Designing a nanobody against a RelE/ParE family toxin

The target is a bacterial toxin of the RelE/ParE family, part of a type II toxin-antitoxin system. Its site combines a helical surface with neighboring strands. The binder is a nanobody of 117 residues, numbered sequentially along its chain, as is the target. All structures and outcomes here are computed predictions, unverified by experiment.

Target sequence: MFSIEYYNEAVQRDILALPAPLLARYAGLTRRMTIDGPNLAEPHTKAFGDGLFELRLKATNGIARVFYCTLVGRRIVMLHGSVKKTQTTPVRHRRLAEIRMRNVKKC

Starting nanobody: QVQLVESGGGLVQPGGSLRLSCAASRSLFSLYLIGWYRQAPGKERESVASHPGDGPPDYADSVKGRFTISRDNAKNTVYLQMNSLKPEDTAVYYCTTWDLTSFKDSWGQGTQVTVSS

In silico complex, binder last:
């Protein structure tokens, strides 16, 4: 089984502040990730390479994206979540996730 | 990790009713896929009812129309109202949830329900 953790308390707080319908999707998908692994495939996840992934949350009230990465030992770290106002993810959100991924991999 | 405590089990005659309670040590707003499982002697643990938090509950076919799951967010408590009980409903009933703070399933210790004349 895979374990999941948050990068820090701020990431946890930001993600868990998402609206309830999006959090319901997040709950179902994160539970599947612990069993099936970090890559749930399109349309649920997108792989960027180097172990960086994006979880795509869709509900009637909007869309959110949660970036995460994989570490050795079947570990998943949630790096950044945001509510999407457009169909494309702004470059700044992906860049922040990449910085955080490098930080967790240094350890 | 959230603590879950079940109560309300007991001995009841066929056709009777029981209301199970599941008290959570933390706000239900951070607890998802909260529901009830049961395990009868010599059988596998099975899902009975689940409440996703923002949509309709889901029920096993064997209990539809007889059981109702509900929640009271102010009391951090989820209920299972069991009506028209049958001997086949005899089992240990467990409350469970997926905790989004720890990413673990939490289980209560269970409460025994016995339907017998």
């Amino acid at each position: 089984m895979f374990s999941i953790e948050y990068y820090n308390e701020a990431v946890q707080r930001d993600i868990l502040a998402l609206p309830a319908p999006l959090l319901a999707r997040y709950a179902g998908l994160t539970r599947r990730m612990t069993i099936d692994g970090p890559n749930l495939a399109e349309p649920h996840t997108k792989a960027f390479g180097d172990g960086l992934f994006e979880l795509r949350l869709k509900a009637t009230n909007g869309i959110a994206r949660v970036f995460y990465c994989t570490l050795v030992g079947r570990r998943i770290v949630m790096l950044h979540g945001s509510v999407k106002k457009t169909q494309t993810t702004p470059v700044r959100h992906r860049r922040l996730a990449e910085i955080r991924m490098r930080n967790v991999k240094k350890c | 990790q959230v603590q879950l405590v079940e109560s309300g089990g007991g001995l009841v005659q066929p056709g009777g009713s029981l209301r199970l309670s599941c008290a959570a040590s933390r706000s239900l707003f951070s607890l998802y896929l909260i529901g009830w499982y049961r395990q009868a002697p010599g059988k596998e643990r099975e899902s009975v009812a689940s409440h996703p938090g923002d949509g309709p509950p889901d029920y096993a076919d064997s209990v539809k129309g007889r059981f109702t799951i509900s929640r009271d967010n102010a009391k951090n408590t989820v209920y299972l109202q069991m009506n028209s009980l049958k001997p086949e409903d005899t089992a240990v009933y467990y409350c469970t949830t997926w905790d989004l703070t720890s990413f673990k399933d939490s289980w209560g210790q269970g409460t025994q329900v016995t339907v017998s004349s």

At the start, binder Tyr32 and Leu33 in CDR1 rest on the helix around target Ala27. In CDR3, Trp98 and Leu100 meet the same helix, Phe103 reaches across to the strands, and Asp105 forms a salt bridge with target Arg31. Each round is compared with the parent sequence, the best design so far.

In the first round, F29S/D54G/G55S is likely a wash. Binder positions 29 in CDR1 and 55 in CDR2 make no lasting contact before or after, and Gly54, like the aspartate it replaces, only grazes the target near Ala24. The parent sequence stays.

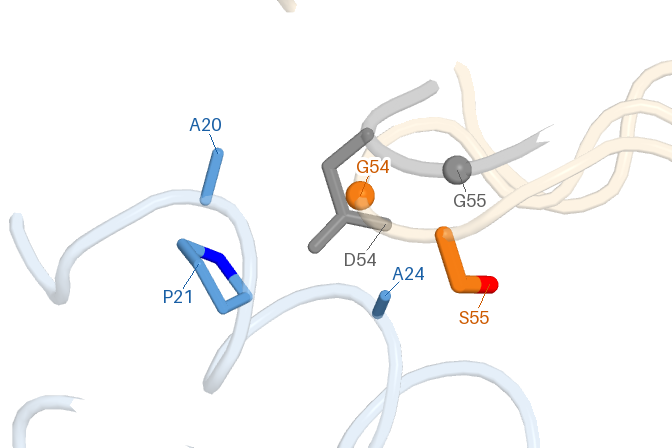
D54G and G55S near target Ala20, Pro21 and Ala24, with old side chains gray, new ones orange and target residues blue. In every panel, a dashed line is a polar contact in that particular model; some don't hold up in repeat predictions, and the text doesn't count them.

When introduced into this binder, L100S/F103H is predicted to impair binding severely. Leu100 normally lies against target Leu16, Tyr26 and Ala27, and Phe103 against Ile4, Glu5, Tyr6, Tyr26, Thr30 and Met78. With both made polar, the model cannot place the binder reliably, suggesting that this largely nonpolar surface needs hydrophobic partners.

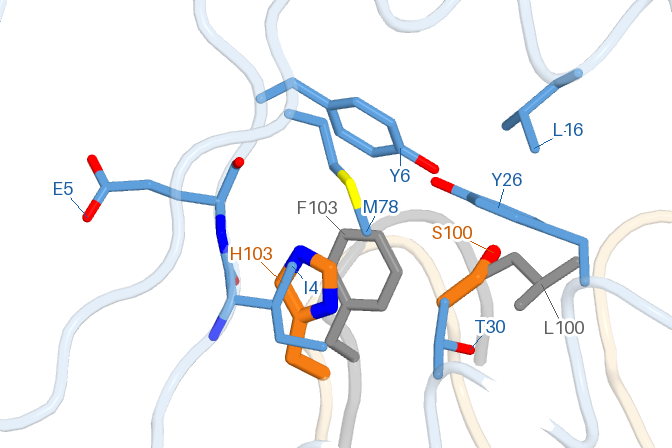
L100S/F103H overlaid on the parent pose, near target Tyr6, Leu16 and Tyr26.

If Y32N/D54W were made, binding would probably be compromised. The shorter Asn32 keeps target Ala24 and Ala27 but loses Leu23. Trp54 adds packing on target Pro21 and Ala24, yet the pair is a net loss and is dropped.

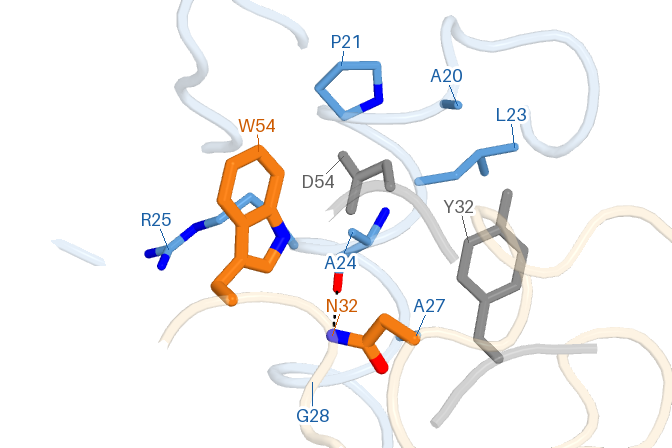
Y32N/D54W beside target Pro21, Leu23, Ala24 and Ala27.

For Y32H/L33Y/D54L, the prediction is that binding deteriorates. His32 loses steady contact, Tyr33 keeps target Ala27 but gives up Gly28 and Arg31, and Leu54 merely brushes Ala20. New contacts from binder Leu31 and Thr96 apparently cannot compensate.

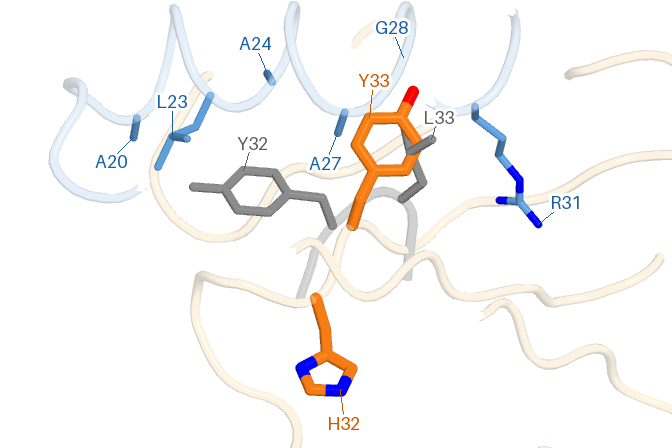
Y32H and L33Y near target Leu23, Ala27, Gly28 and Arg31.

The Y32L/L100H variant is expected to lose much of its affinity. No dependable pose emerges. A polar ring facing target Leu16 and Tyr26 from position 100 is a plausible cause, although the loss of binder Tyr32 may contribute.

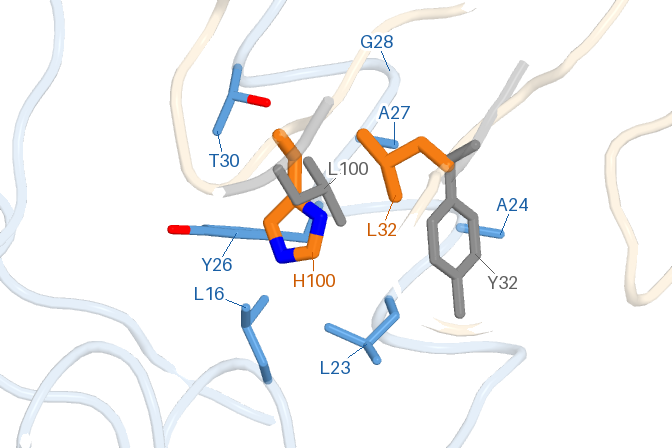
Y32L/L100H superimposed on the parent pose, near target Leu16, Leu23 and Tyr26.

Next to the parent sequence, P52L/D54G is predicted to bind better. In CDR2, Pro52 only skims target Ala24, whereas Leu52 packs against both Leu23 and Ala24. Binder Tyr32 gives up its helix contacts, while Leu100 gains target Leu23 and Thr96 hydrogen-bonds to Arg31. Since Gly54 hardly touches the target and appeared in the neutral first round, leucine is the likelier contributor. This variant becomes the parent sequence.

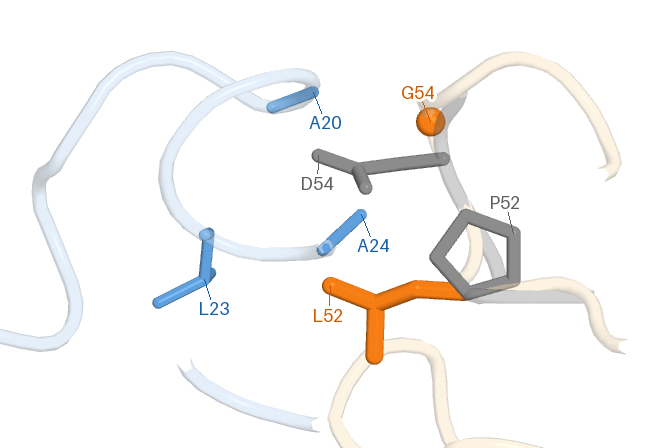
P52L/D54G near target Ala20, Leu23 and Ala24, with the old binder overlaid on the new pose.

L31K/F103E is likely a major setback. Lys31 gains a hydrogen bond to the backbone of target Leu16, but Glu103 retains only Ile4 and Tyr6, and binder Trp98 and Leu100 lose their hydrogen bonds. A carboxylate probably sits poorly on the surface that the phenyl ring covered.

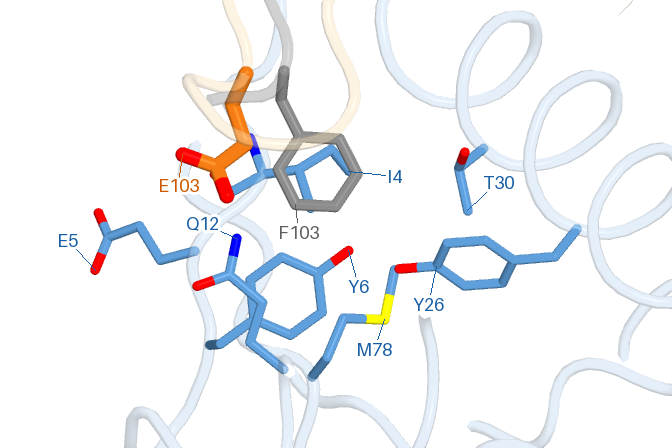
F103E beside target Ile4, Tyr6, Tyr26 and Thr30.

Introducing D58H/F103Y is predicted to impair binding sharply. Position 58 in CDR2 stays clear of the target. Tyr103 keeps the contacts of phenylalanine and adds hydrogen bonds to target Tyr6 and Tyr26, so the contacts alone do not explain the result. Burying a hydroxyl may cost more than those bonds repay.

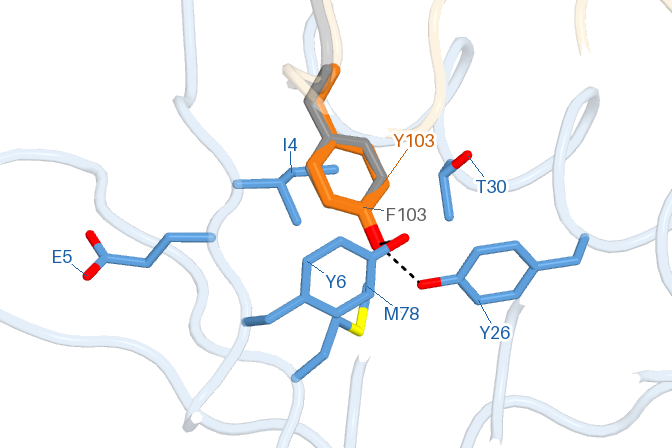
F103Y among target Ile4, Tyr6, Tyr26 and Thr30.

With L31Y/L52D, binding would probably suffer. Tyr31 makes no steady contact, and Asp52 abandons the packing on target Leu23 and Ala24. The pose shifts, and the interaction between binder Thr96 and target Arg31 disappears. A charge seems ill suited to this nonpolar patch, and the parent sequence is retained.

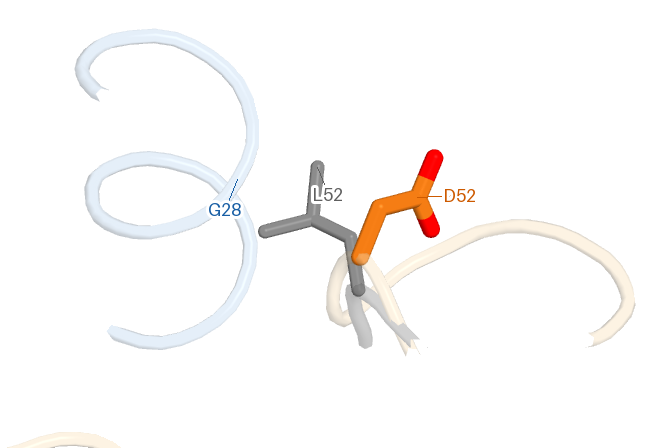
L52D near target Gly28, with the old binder superimposed on the new pose.

The takeaway for L31Y/K104R/D105E is that predicted binding improves. Tyr31 and Arg104 have no stable target contact. Asp105 in the parent sequence scarcely reaches target Arg31, whereas glutamate, one methylene longer, restores the salt bridge. That is a plausible source of the gain, though it is not tested alone. The presence of Tyr31 here also points to Asp52 as the previous round's liability. All three substitutions are carried forward.

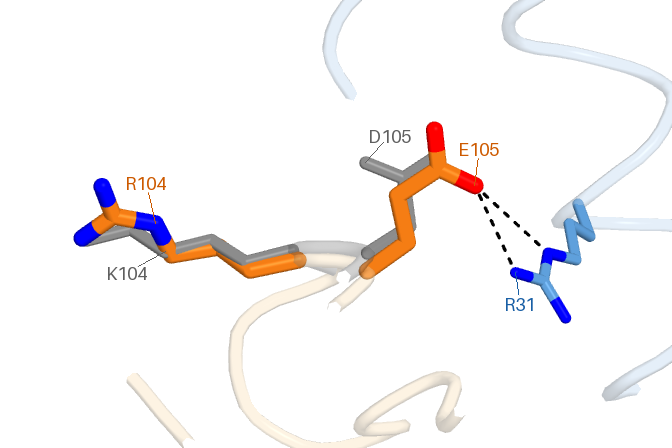
K104R and D105E near target Arg31.

The L52M/L100I variant should keep about the affinity of the parent sequence. Met52 still covers target Leu23 and Ala24. Ile100 preserves the packing of leucine and its backbone hydrogen bond to target Tyr6. Both positions seem to accept similar hydrophobic side chains, but the parent sequence stands.

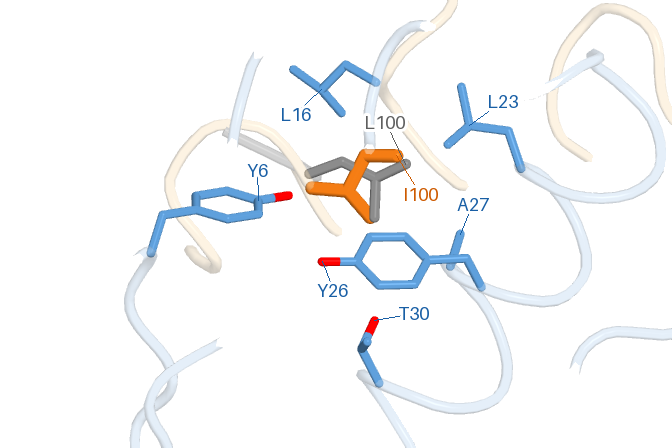
L100I against target Leu16, Leu23, Tyr26 and Ala27.

Relative to the parent sequence, T101Y/F103W binds worse in the model. In CDR3, Tyr101 turns glancing contacts into packing on target Gln12 and Leu16, with a backbone hydrogen bond to Gln12. Trp103 keeps most of the phenylalanine's partners but loses Glu5. The larger ring may fit less well, although the two effects cannot be separated.

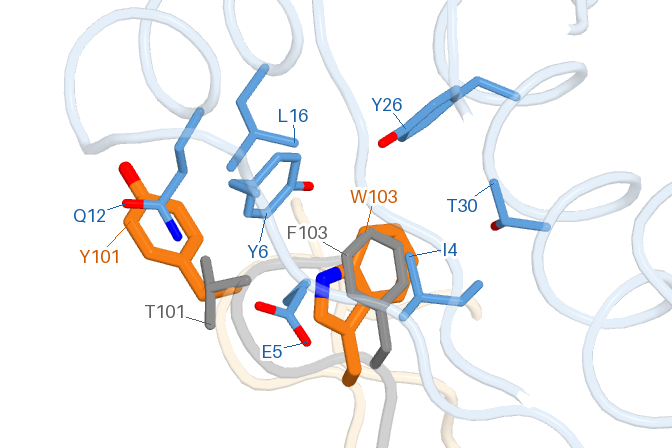
T101Y/F103W near target Tyr6, Gln12, Leu16 and Tyr26.

L100Q/F103Y is likely a severe setback. The model finds no reliable arrangement for the complex. As in the second round, polar groups enter both of these hydrophobic CDR3 positions, presumably spoiling their fit around target Tyr26.

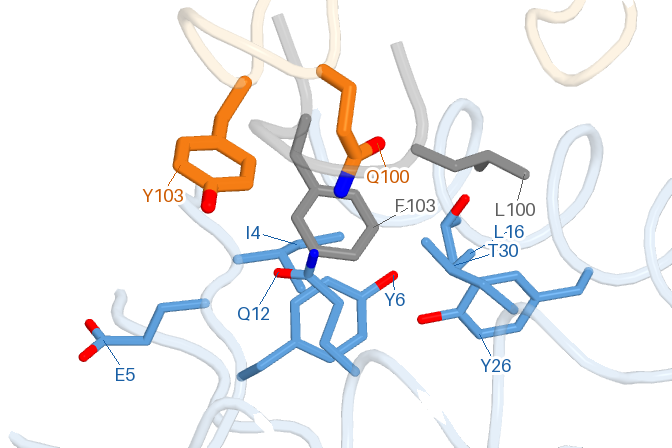
L100Q/F103Y overlaid on the parent pose, near target Tyr6, Leu16 and Tyr26.

In this binder, G53H/W98Y/F103A is expected to impair binding. His53 in CDR2, like glycine, only brushes target Ala20. Tyr98 keeps the hydrogen bond to target Thr30, trades a backbone bond at Ala27 for one at Arg31, and loses Thr34. Ala103 reaches only Ile4. The loss is milder than in rounds with tyrosine or glutamate at 103, hinting that a gap there costs less than a misplaced polar group.

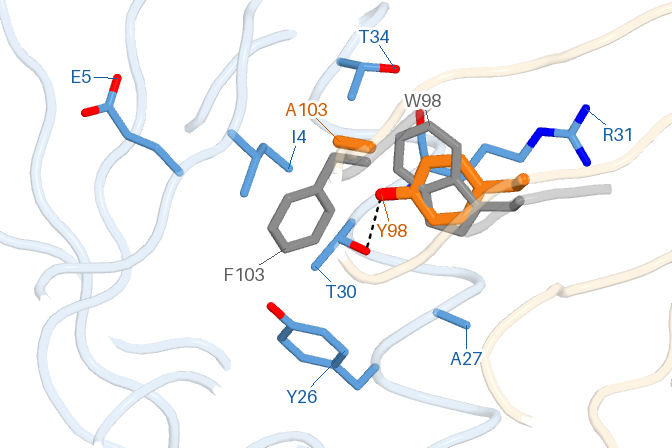
W98Y and F103A near target Ile4, Ala27, Thr30 and Arg31.

If S30P/G55A were made, binding would probably be improved. The methyl group of Ala55 packs on target Ala20, which glycine only grazed. Pro30 makes no lasting contact but may stiffen CDR1, and neighboring Tyr31 now settles on target Leu16 and Leu23. Binder Pro56 loses touch with target Pro21. Either substitution could account for the gain, and both enter the parent sequence.

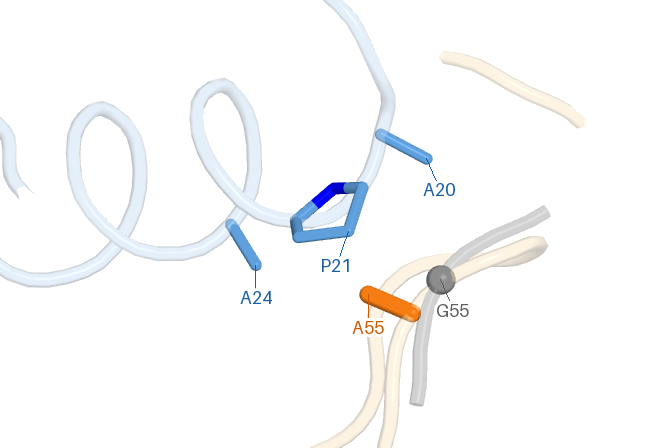
G55A near target Ala20, Pro21 and Ala24.

For A55L/F103Y, predicted binding deteriorates greatly. Leu55 extends its packing from target Ala20 to Pro21, and Tyr103 again hydrogen-bonds to Tyr6 and Tyr26, while binder Leu100 loses target Leu16. Tyrosine at 103 has now accompanied a large loss with three different partners, making it the chief suspect.

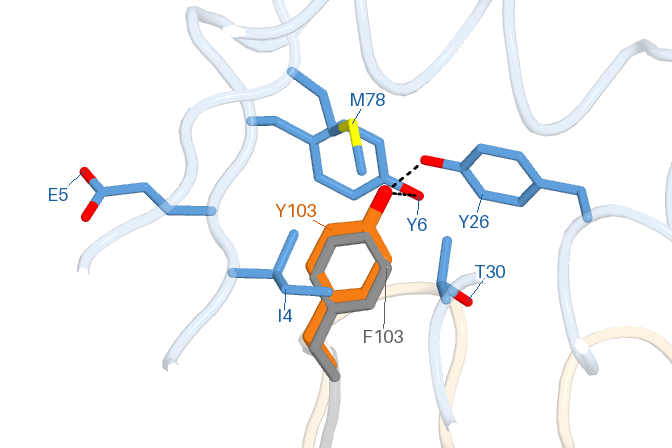
F103Y between target Ile4, Tyr6, Tyr26 and Thr30.

The T97Y/F103E variant is predicted to lose substantial affinity. Thr97 in CDR3 makes only slight contact with target Arg31 in the parent sequence, and the variant yields no trustworthy pose. The result fits the earlier glutamate at 103, though the bulk of Tyr97 may also matter.

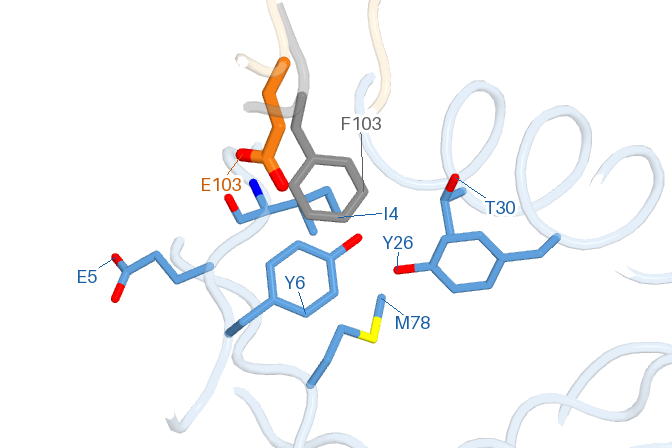
F103E near target Ile4, Tyr6, Tyr26 and Thr30.

The best design overall carries S30P/L31Y/P52L/D54G/G55A/K104R/D105E. It is predicted to bind far better than the starting nanobody, with a confidently modelled interface.

Final nanobody: QVQLVESGGGLVQPGGSLRLSCAASRSLFPYYLIGWYRQAPGKERESVASHLGGAPPDYADSVKGRFTISRDNAKNTVYLQMNSLKPEDTAVYYCTTWDLTSFRESWGQGTQVTVSS

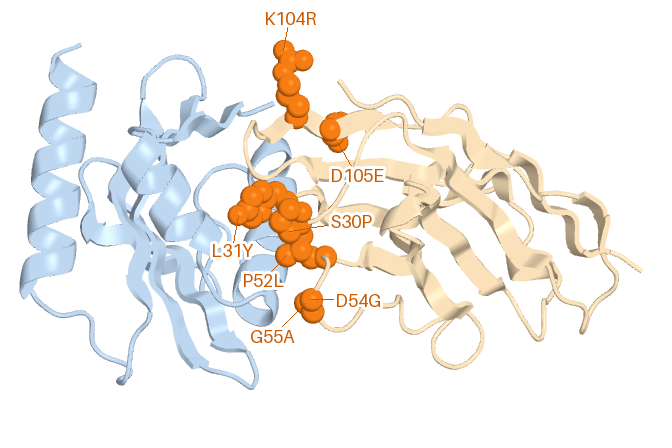
The final complex, with the target pale blue, the binder pale orange and side chains that differ from the start as orange spheres.

The predictions favor a hydrophobic CDR3 core. Binder position 103 is best served by phenylalanine, spanning target Ile4, Tyr6, Tyr26 and Thr30. Position 100 suits leucine or isoleucine, which covers target Leu16, Leu23, Tyr26 and Ala27 while its backbone bonds to Tyr6. Trp98 supplies packing and hydrogen bonds along the helix, although its contribution is never isolated.

Around that core, the favored binder has leucine or methionine at 52 over target Leu23 and Ala24, alanine at 55 against Ala20, and Tyr31 and Leu33 resting on the helical surface. Binder Thr96 and Glu105 provide polar partners for target Arg31. The predictions argue against polar side chains at 100, a negative charge at 52 and every tested replacement of Phe103, including tyrosine, despite its extra hydrogen bonds.